Q: The starting design is a 92-residue minibinder: NLPEEYLENPENLSEEEKMEAELRMVKFISKTIQRFILPFLYDIAEALIEIFGEEKKKEIEKATDEIIDKVVEFFKKIEKEEFDKIRKKYGQ

Its target is a cyclophilin-like domain-containing protein from Pseudomonadota: MKVRFLTTSMGANAAWPLLWVTMLCFVPTARAQENLVKIRIALESSTVMATLDDNPTARDFAALLPLTLQLEDYASTEKISDLPKRLTRDGAPSASTGNVGDISLYAPWGNLAIFYRQGPHAPGLIRIGRITSGIEVLSHPGSMRATISRVD

In silico complex, binder last:
Amino acid sequence: MKVRFLTTSMGANAAWPLLWVTMLCFVPTARAQENLVKIRIALESSTVMATLDDNPTARDFAALLPLTLQLEDYASTEKISDLPKRLTRDGAPSASTGNVGDISLYAPWGNLAIFYRQGPHAPGLIRIGRITSGIEVLSHPGSMRATISRVD
Amino acid sequence: NLPEEYLENPENLSEEEKMEAELRMVKFISKTIQRFILPFLYDIAEALIEIFGEEKKKEIEKATDEIIDKVVEFFKKIEKEEFDKIRKKYGQ
């Protein structure tokens, strides 16, 4: 009788085939996210890890790596540095919000911005990645030398 | 990007720390102004592409990039002039 109730739930509910479809959709999505480009941001005594988004601007940024940059504070919300060249805006939104942990580009002139506090909604801001670990180190005041590289 | 010591207790900073705080202030003001101005130039370019059509897109984008480069160069020139004044003020 207990086994038949479990079987009856399965037989009476088309929901278990929907559960299998949901699980299958879940698994491919999780694996696709694991294929994002990983980067390392090496500071003097710490390492910050991040992933890059799958967009044209982020791919242009990845093609510049490795880079050594001097990160400086802006507005007590972000670390910024100029990049050596302008990056593409293909397919990018005209504006975005700098959320905590975002790695973004101020597109008109190739200004990298890494948000350790909530930034504003800003025209010309394009998110290209996110910090996955070590963000608290970036909130320390002062200029920081950073070497950014891909993690193979 | 302002040192709190410079804003609250400037007399406690070394002369070199004061100079560096002034240099960072110049960079901050310059970047802030550019963040207001430069995205607007791209908005104008997009409007022009809508008016003149896709055939003119590359020409408009090229002209816009050249204007942006000149604006950025102008701000870099102003920054350099202000940096030189600040360094002279502190004996370099």

How does the binder sit?

A: Mostly on its second helix. Binder Arg35 lies against target Tyr74, Tyr106 and Trp109, forms a salt bridge with Glu78 and hydrogen-bonds to Asn111. Binder Phe28, Lys31 and Thr32 gather around target Tyr74, while binder Leu38 covers target Pro108 and Trp109. From the third helix, Asp65 and Asp69 pair with target Arg86. All structures and binding effects here are model predictions, not experimental findings.

Q: Take that as the parent, the best binder so far. Would a Val72 to Ile variant beat it?

A: Probably not; they're predicted to be even. Both side chains rest on target Trp109, and the extra carbon finds no new partner. The parent stays.

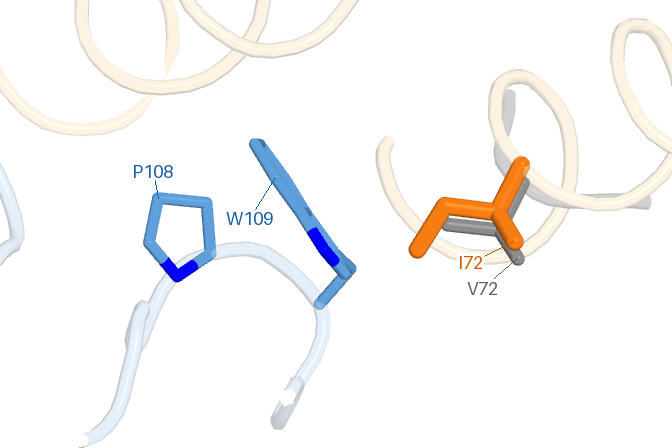
Val72 to Ile near target Pro108 and Trp109, with the old side chain gray, the new one orange and target residues blue. These views use one predicted model apiece and draw its polar contacts as dashes; a bond that most other predictions lack is treated as absent in the text.

Q: Do Phe36 to Ile, Pro39 to Ile and Tyr42 to His together help or harm binding?

A: Neither, in the prediction. Position 36 has no lasting target contact either way. Ile39 only grazes target Pro123, which His42 now meets in place of target Arg89 and Pro108. The binder shifts, its Gln34 gaining a hydrogen bond to target Trp109 while its Thr32 loses one to target Tyr74, among other losses. The changes may cancel, and none is kept.

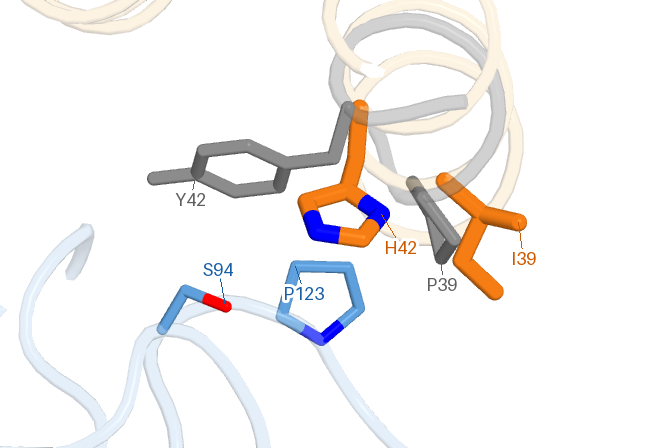
Tyr42 to His and Pro39 to Ile near target Ser94 and Pro123, with the old binder laid onto the new pose.

Q: Do Asn1 to Gly, Asp69 to Glu and Val72 to Met leave binding better or worse than the parent's?

A: Far worse, as modelled, with no reliable placement on the target. In the parent, Asn1 just brushes target Ala75, Asp69 pairs with target Arg86, and Val72 touches target Trp109. Longer side chains may fit poorly along the third helix, but no single replacement can be blamed.

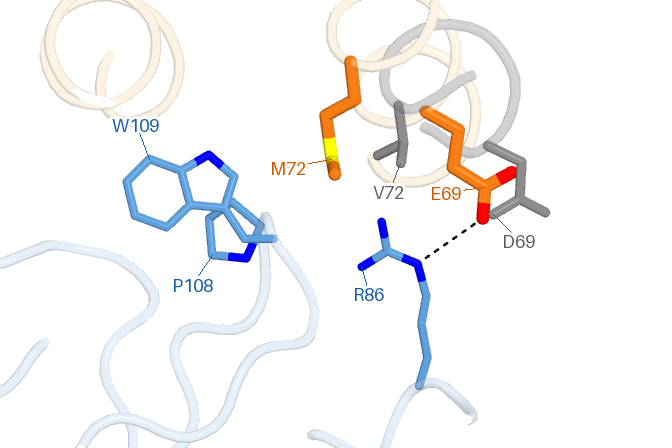
Val72 to Met and Asp69 to Glu near target Arg86, Pro108 and Trp109.

Q: How do Thr32 to Leu, Arg35 to His and Leu38 to Tyr change affinity?

A: They're predicted to lower it sharply, leaving the bound arrangement uncertain. Leucine lacks the hydroxyl that bonds to target Tyr74, histidine is shorter than arginine and mostly neutral, and tyrosine adds bulk where Leu38 meets target Pro108 and Trp109. Any of these could contribute.

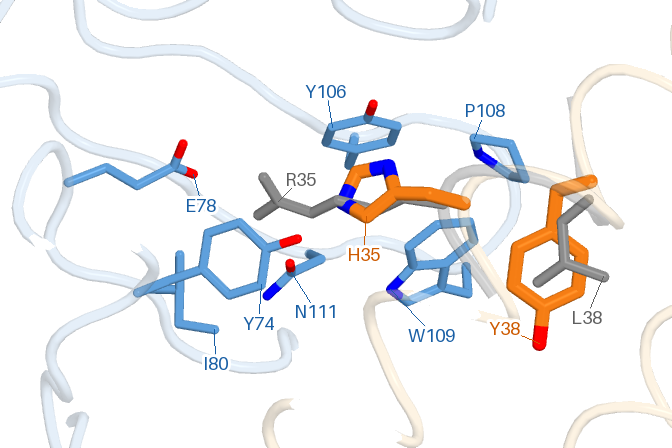
Arg35 to His and Leu38 to Tyr laid onto the parent's pose, near target Tyr74, Glu78, Pro108 and Trp109.

Q: Do Arg35 to Gly, Tyr42 to Gln and Ile68 to Met affect binding?

A: They seem to: predicted binding weakens greatly, and no trustworthy pose emerges. Glycine removes the side chain that reaches between the target's aromatic rings to its Glu78. That is a plausible cause, though Tyr42's ring against target Arg89 and Pro108 goes too, and lightly touching Ile68 also changes.

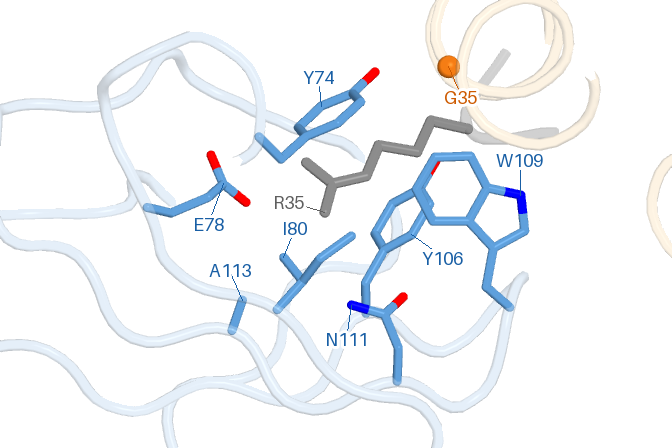
Arg35 to Gly near target Tyr74, Glu78, Tyr106 and Trp109.

Q: Would I regret ordering Glu4 to Lys, Lys18 to Arg and Glu46 to Asp?

A: Not really; expected binding is about unchanged. Positions 4 and 18 make no stable contact before or after. Asp46 gains a salt bridge to target Arg89, but such pairs can be worth little when water competes for both charges. The parent stays.

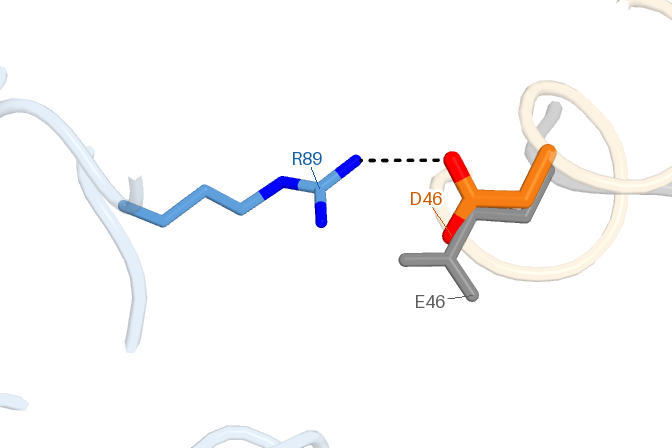
Glu46 to Asp beside target Arg89.

Q: If a variant with Phe28 to Leu, Arg35 to Phe and Ile68 to Trp were built, would it beat the parent?

A: It's predicted to fall far short, with no dependable pose. Phe35 might suit aromatic neighbours, but it cannot pair with target Glu78. Shrinking Phe28, which lies on target Tyr74 and Ala75, or enlarging Ile68 beside target Pro108 could also hurt.

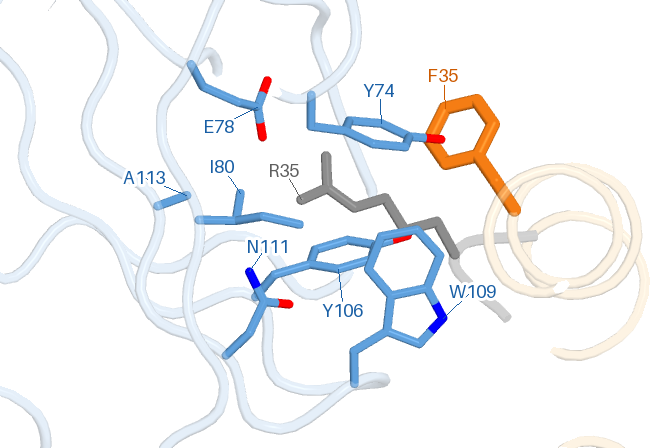
Arg35 to Phe near target Tyr74, Glu78, Tyr106 and Trp109.

Q: Tell me plainly whether Leu38 to Arg helps or harms.

A: Neither, by the prediction. Leucine's packing on target Pro108 and Trp109 gives way to a hydrogen bond with that proline's backbone. The binder shifts, gaining contacts at target Trp109 and Ala107 while its Phe28 and Thr32 let go of target Tyr74. It looks like an even trade and isn't kept.

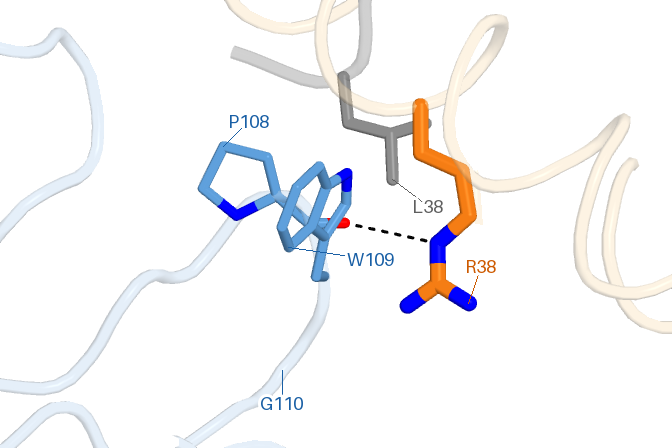
Leu38 to Arg near target Pro108, Trp109 and Gly110.

Q: Is binding better or worse with Asn1 to His?

A: Neither; computed binding is about equal. Asn1 hardly reaches target Ala75, and histidine holds no steady contact, suggesting this end matters little. Binder Gln34 also stops resting on target Trp109, at no evident cost. The starting design remains the parent.

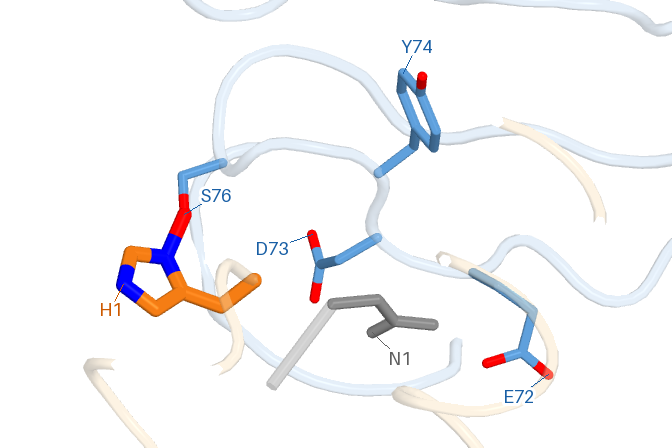
Asn1 to His near target Glu72, Asp73, Tyr74 and Ser76.

Q: How does Pro39 to Asp change affinity?

A: It raises predicted affinity, and this variant becomes the parent. Proline rests on target Pro123, whereas aspartate only skims that residue and target Tyr106, so its own contacts don't explain the gain. Proline strains a helix, and removing it may let the binder settle differently. In the shifted pose, binder Gln34 hydrogen-bonds to target Trp109, and binder Leu38 and Tyr42 reach target Tyr106 and Pro123 respectively, although binder Phe28, Lys31 and Thr32 lose contacts. Still, the variant containing Ile39 shows no gain, so removing proline may not be enough.

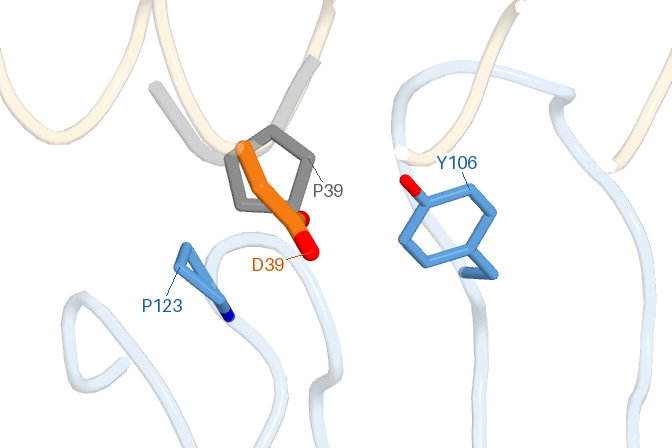
Pro39 to Asp near target Tyr106 and Pro123, with the old binder laid onto the new pose.

Q: On that parent, does Leu38 to Phe affect binding?

A: It doesn't appear to in the model. The ring keeps leucine's contacts with target Tyr106 and Pro108 and adds Trp109. Binder Thr32 and Arg35 regain target Tyr74, and Arg35 its bridge to target Glu78, while binder Val72 leaves target Trp109. The added contacts bring no clear benefit, so Leu38 stays.

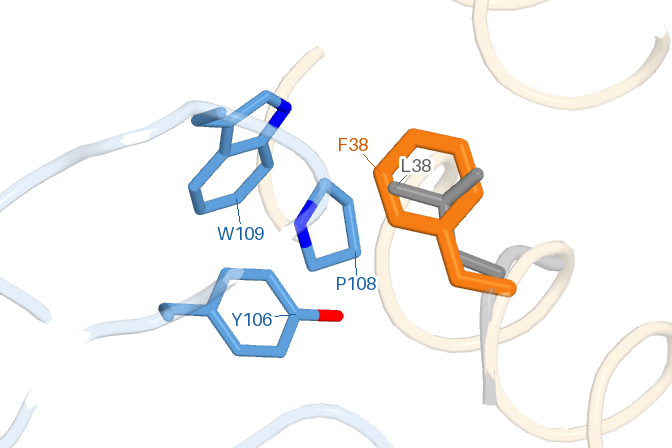
Leu38 to Phe near target Tyr106, Pro108 and Trp109, with the old binder laid onto the new pose.

Q: Is Val72 to Trp something I'd regret ordering?

A: Probably; predicted binding gets much worse, and the binder can't be placed with confidence. Valine fits against target Trp109, and isoleucine is tolerated in the starting design, so the much larger indole likely crowds this spot.

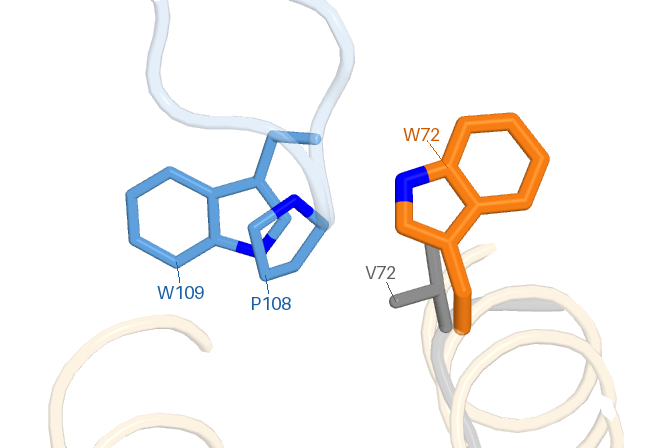
Val72 to Trp laid onto the parent's pose, near target Pro108 and Trp109.

Q: Would Glu15 to Asp, Glu46 to Asp and Glu61 to Leu together beat the parent?

A: Probably not; the variant is expected to fall short. None of these positions steadily touches the target before or after. Binder Val72 loses target Trp109, but that also happens harmlessly with Phe38, so the contacts don't explain the drop.

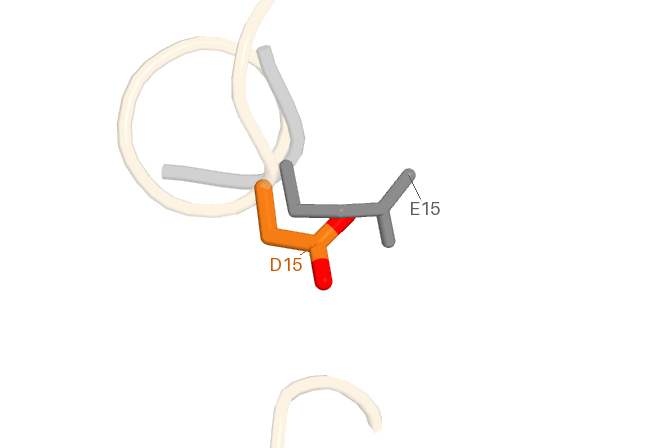
Glu15 to Asp, with the old binder laid onto the new pose and no target residue close enough to draw.

Q: Do Glu5 to Ala, Leu38 to Phe and Glu46 to Asp help or harm?

A: Neither, as computed. Phe38 again picks up target Trp109 as binder Val72 releases it, and binder Arg35 gains target Tyr74. Positions 5 and 46 have no lasting target partner. The parent still carries only Pro39 to Asp.

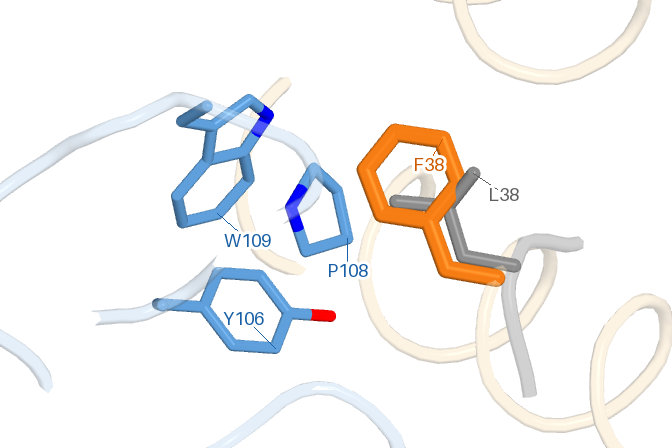
Leu38 to Phe beside target Tyr106, Pro108 and Trp109.

Q: Do Leu38 to Phe, Phe40 to Ile and Thr64 to Lys leave binding better or worse?

A: Better, in the prediction, and all three join the parent. Phe38 spans target Tyr106, Pro108 and Trp109. Binder Arg35 gains target Tyr74 and binder Asp39 settles on target Pro123, while binder Val72 leaves target Trp109. Phe38 alone is neutral, so the other replacements presumably matter, but their contacts don't show how. Position 40 makes no steady target contact, and Lys64 brings a positive charge near target Arg89, which would ordinarily repel it.

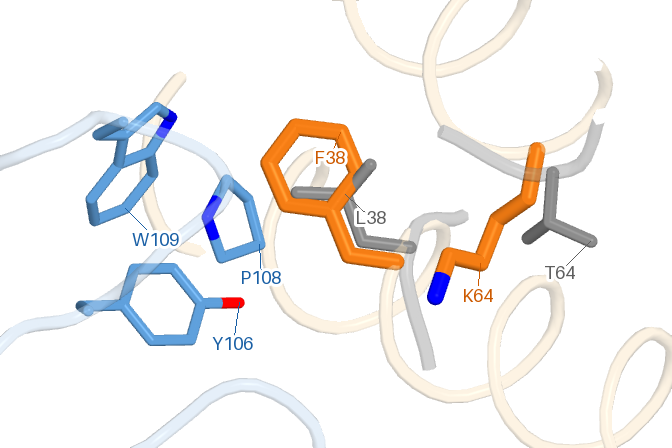
Leu38 to Phe and Thr64 to Lys, with target Tyr106, Pro108 and Trp109.

Q: What do Thr32 to Val, Phe38 to Glu and Asp39 to Lys do to affinity?

A: Modelled affinity falls steeply, with no convincing pose. Valine can't make the hydrogen bond that this parent's Thr32 forms with target Tyr74. Glutamate puts charge where Phe38 covers largely nonpolar rings, and lysine reverses the charge beside target Pro123. Their effects can't be separated.

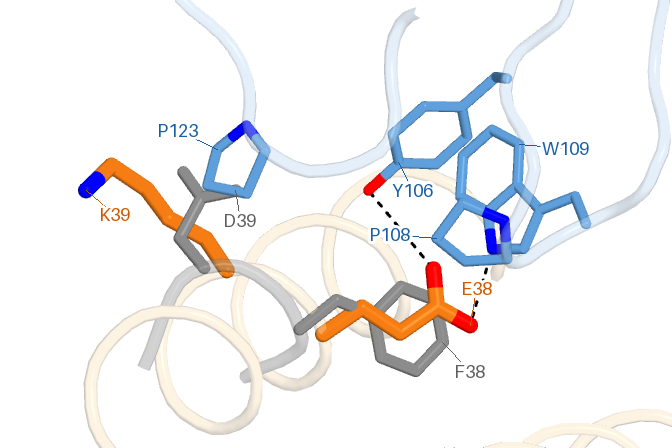
Phe38 to Glu and Asp39 to Lys near target Tyr106, Pro108, Trp109 and Pro123.

Q: Do Thr32 to Ile, Arg35 to Trp and Asp69 to Glu affect binding?

A: They seem to: binding is predicted to be far weaker, and the placement is unresolved. Ile32 can't hydrogen-bond to target Tyr74 through its side chain, and Trp35 offers target Glu78 no charge. Glu69 keeps the charge facing target Arg86 but alters its reach. Lost polar pairing is a reasonable suspect.

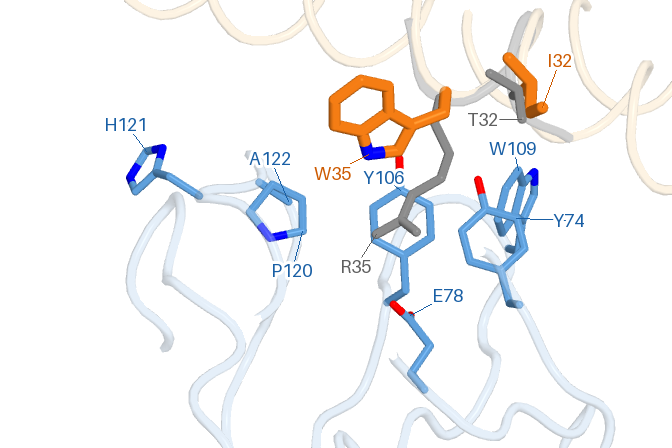
Arg35 to Trp and Thr32 to Ile near target Tyr74, Glu78, Tyr106 and Trp109.

Q: Would I regret ordering Thr32 to Phe, Gln34 to Phe and Arg35 to Ala?

A: Probably; expected binding is much worse, and the binder sits differently. Phe32 loses hold of target Tyr74. Phe34 lies on target Pro108 and Trp109 without glutamine's hydrogen bond. Ala35 touches target Pro123 instead of the aromatic cluster and Glu78. The new nonpolar contacts apparently can't make up for what is lost.

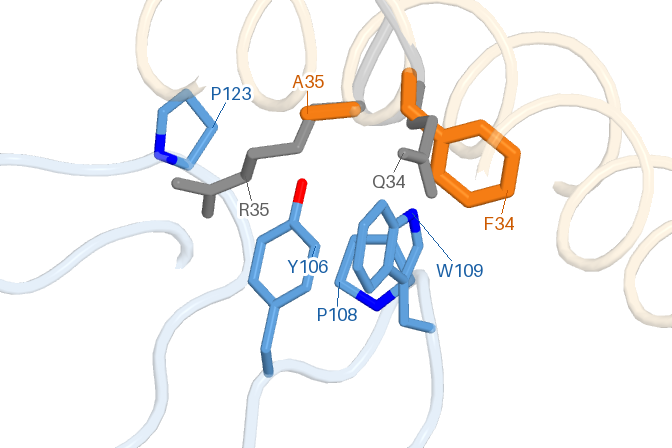
Arg35 to Ala and Gln34 to Phe near target Pro108, Trp109 and Pro123, with the old binder laid onto the new pose.

Q: Which design is best overall?

A: The one carrying Leu38 to Phe, Pro39 to Asp, Phe40 to Ile and Thr64 to Lys. It is predicted to bind far better than the start, with a confidently modelled interface: NLPEEYLENPENLSEEEKMEAELRMVKFISKTIQRFIFDILYDIAEALIEIFGEEKKKEIEKAKDEIIDKVVEFFKKIEKEEFDKIRKKYGQ

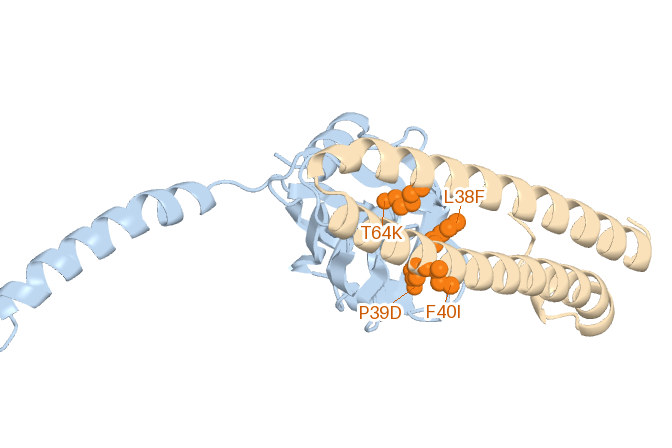
The whole final complex, with the target pale blue, the binder pale orange and the side chains that differ from the start as orange spheres.

Q: What does this target want from a binder?

A: The predictions favor a helix presenting Arg35, long enough to lie among target Tyr74, Tyr106 and Trp109 and charged to meet Glu78. Every variant replacing it fares far worse, though each has other replacements too. Around it, binder Phe28 and Lys31 cover target Tyr74, and polar Thr32 and Gln34 hydrogen-bond to target Tyr74 and Trp109 respectively.

Further along the binder, aspartate is favored over proline at 39. Leucine or phenylalanine at 38 suits the patch around target Pro108, with arginine tolerated in the starting design, and Tyr42 spans target Pro108 and Pro123. On the third helix, Ile68 rests on target Pro108, while Asp65 and Asp69 pair with target Arg89 and Arg86. Binder Ile40 and Lys64 are supported only together with Phe38.

The predictions argue against tryptophan at binder position 72 and, less directly, against giving up Arg35, removing Thr32's hydroxyl, or combining an acid at 38 with a base at 39.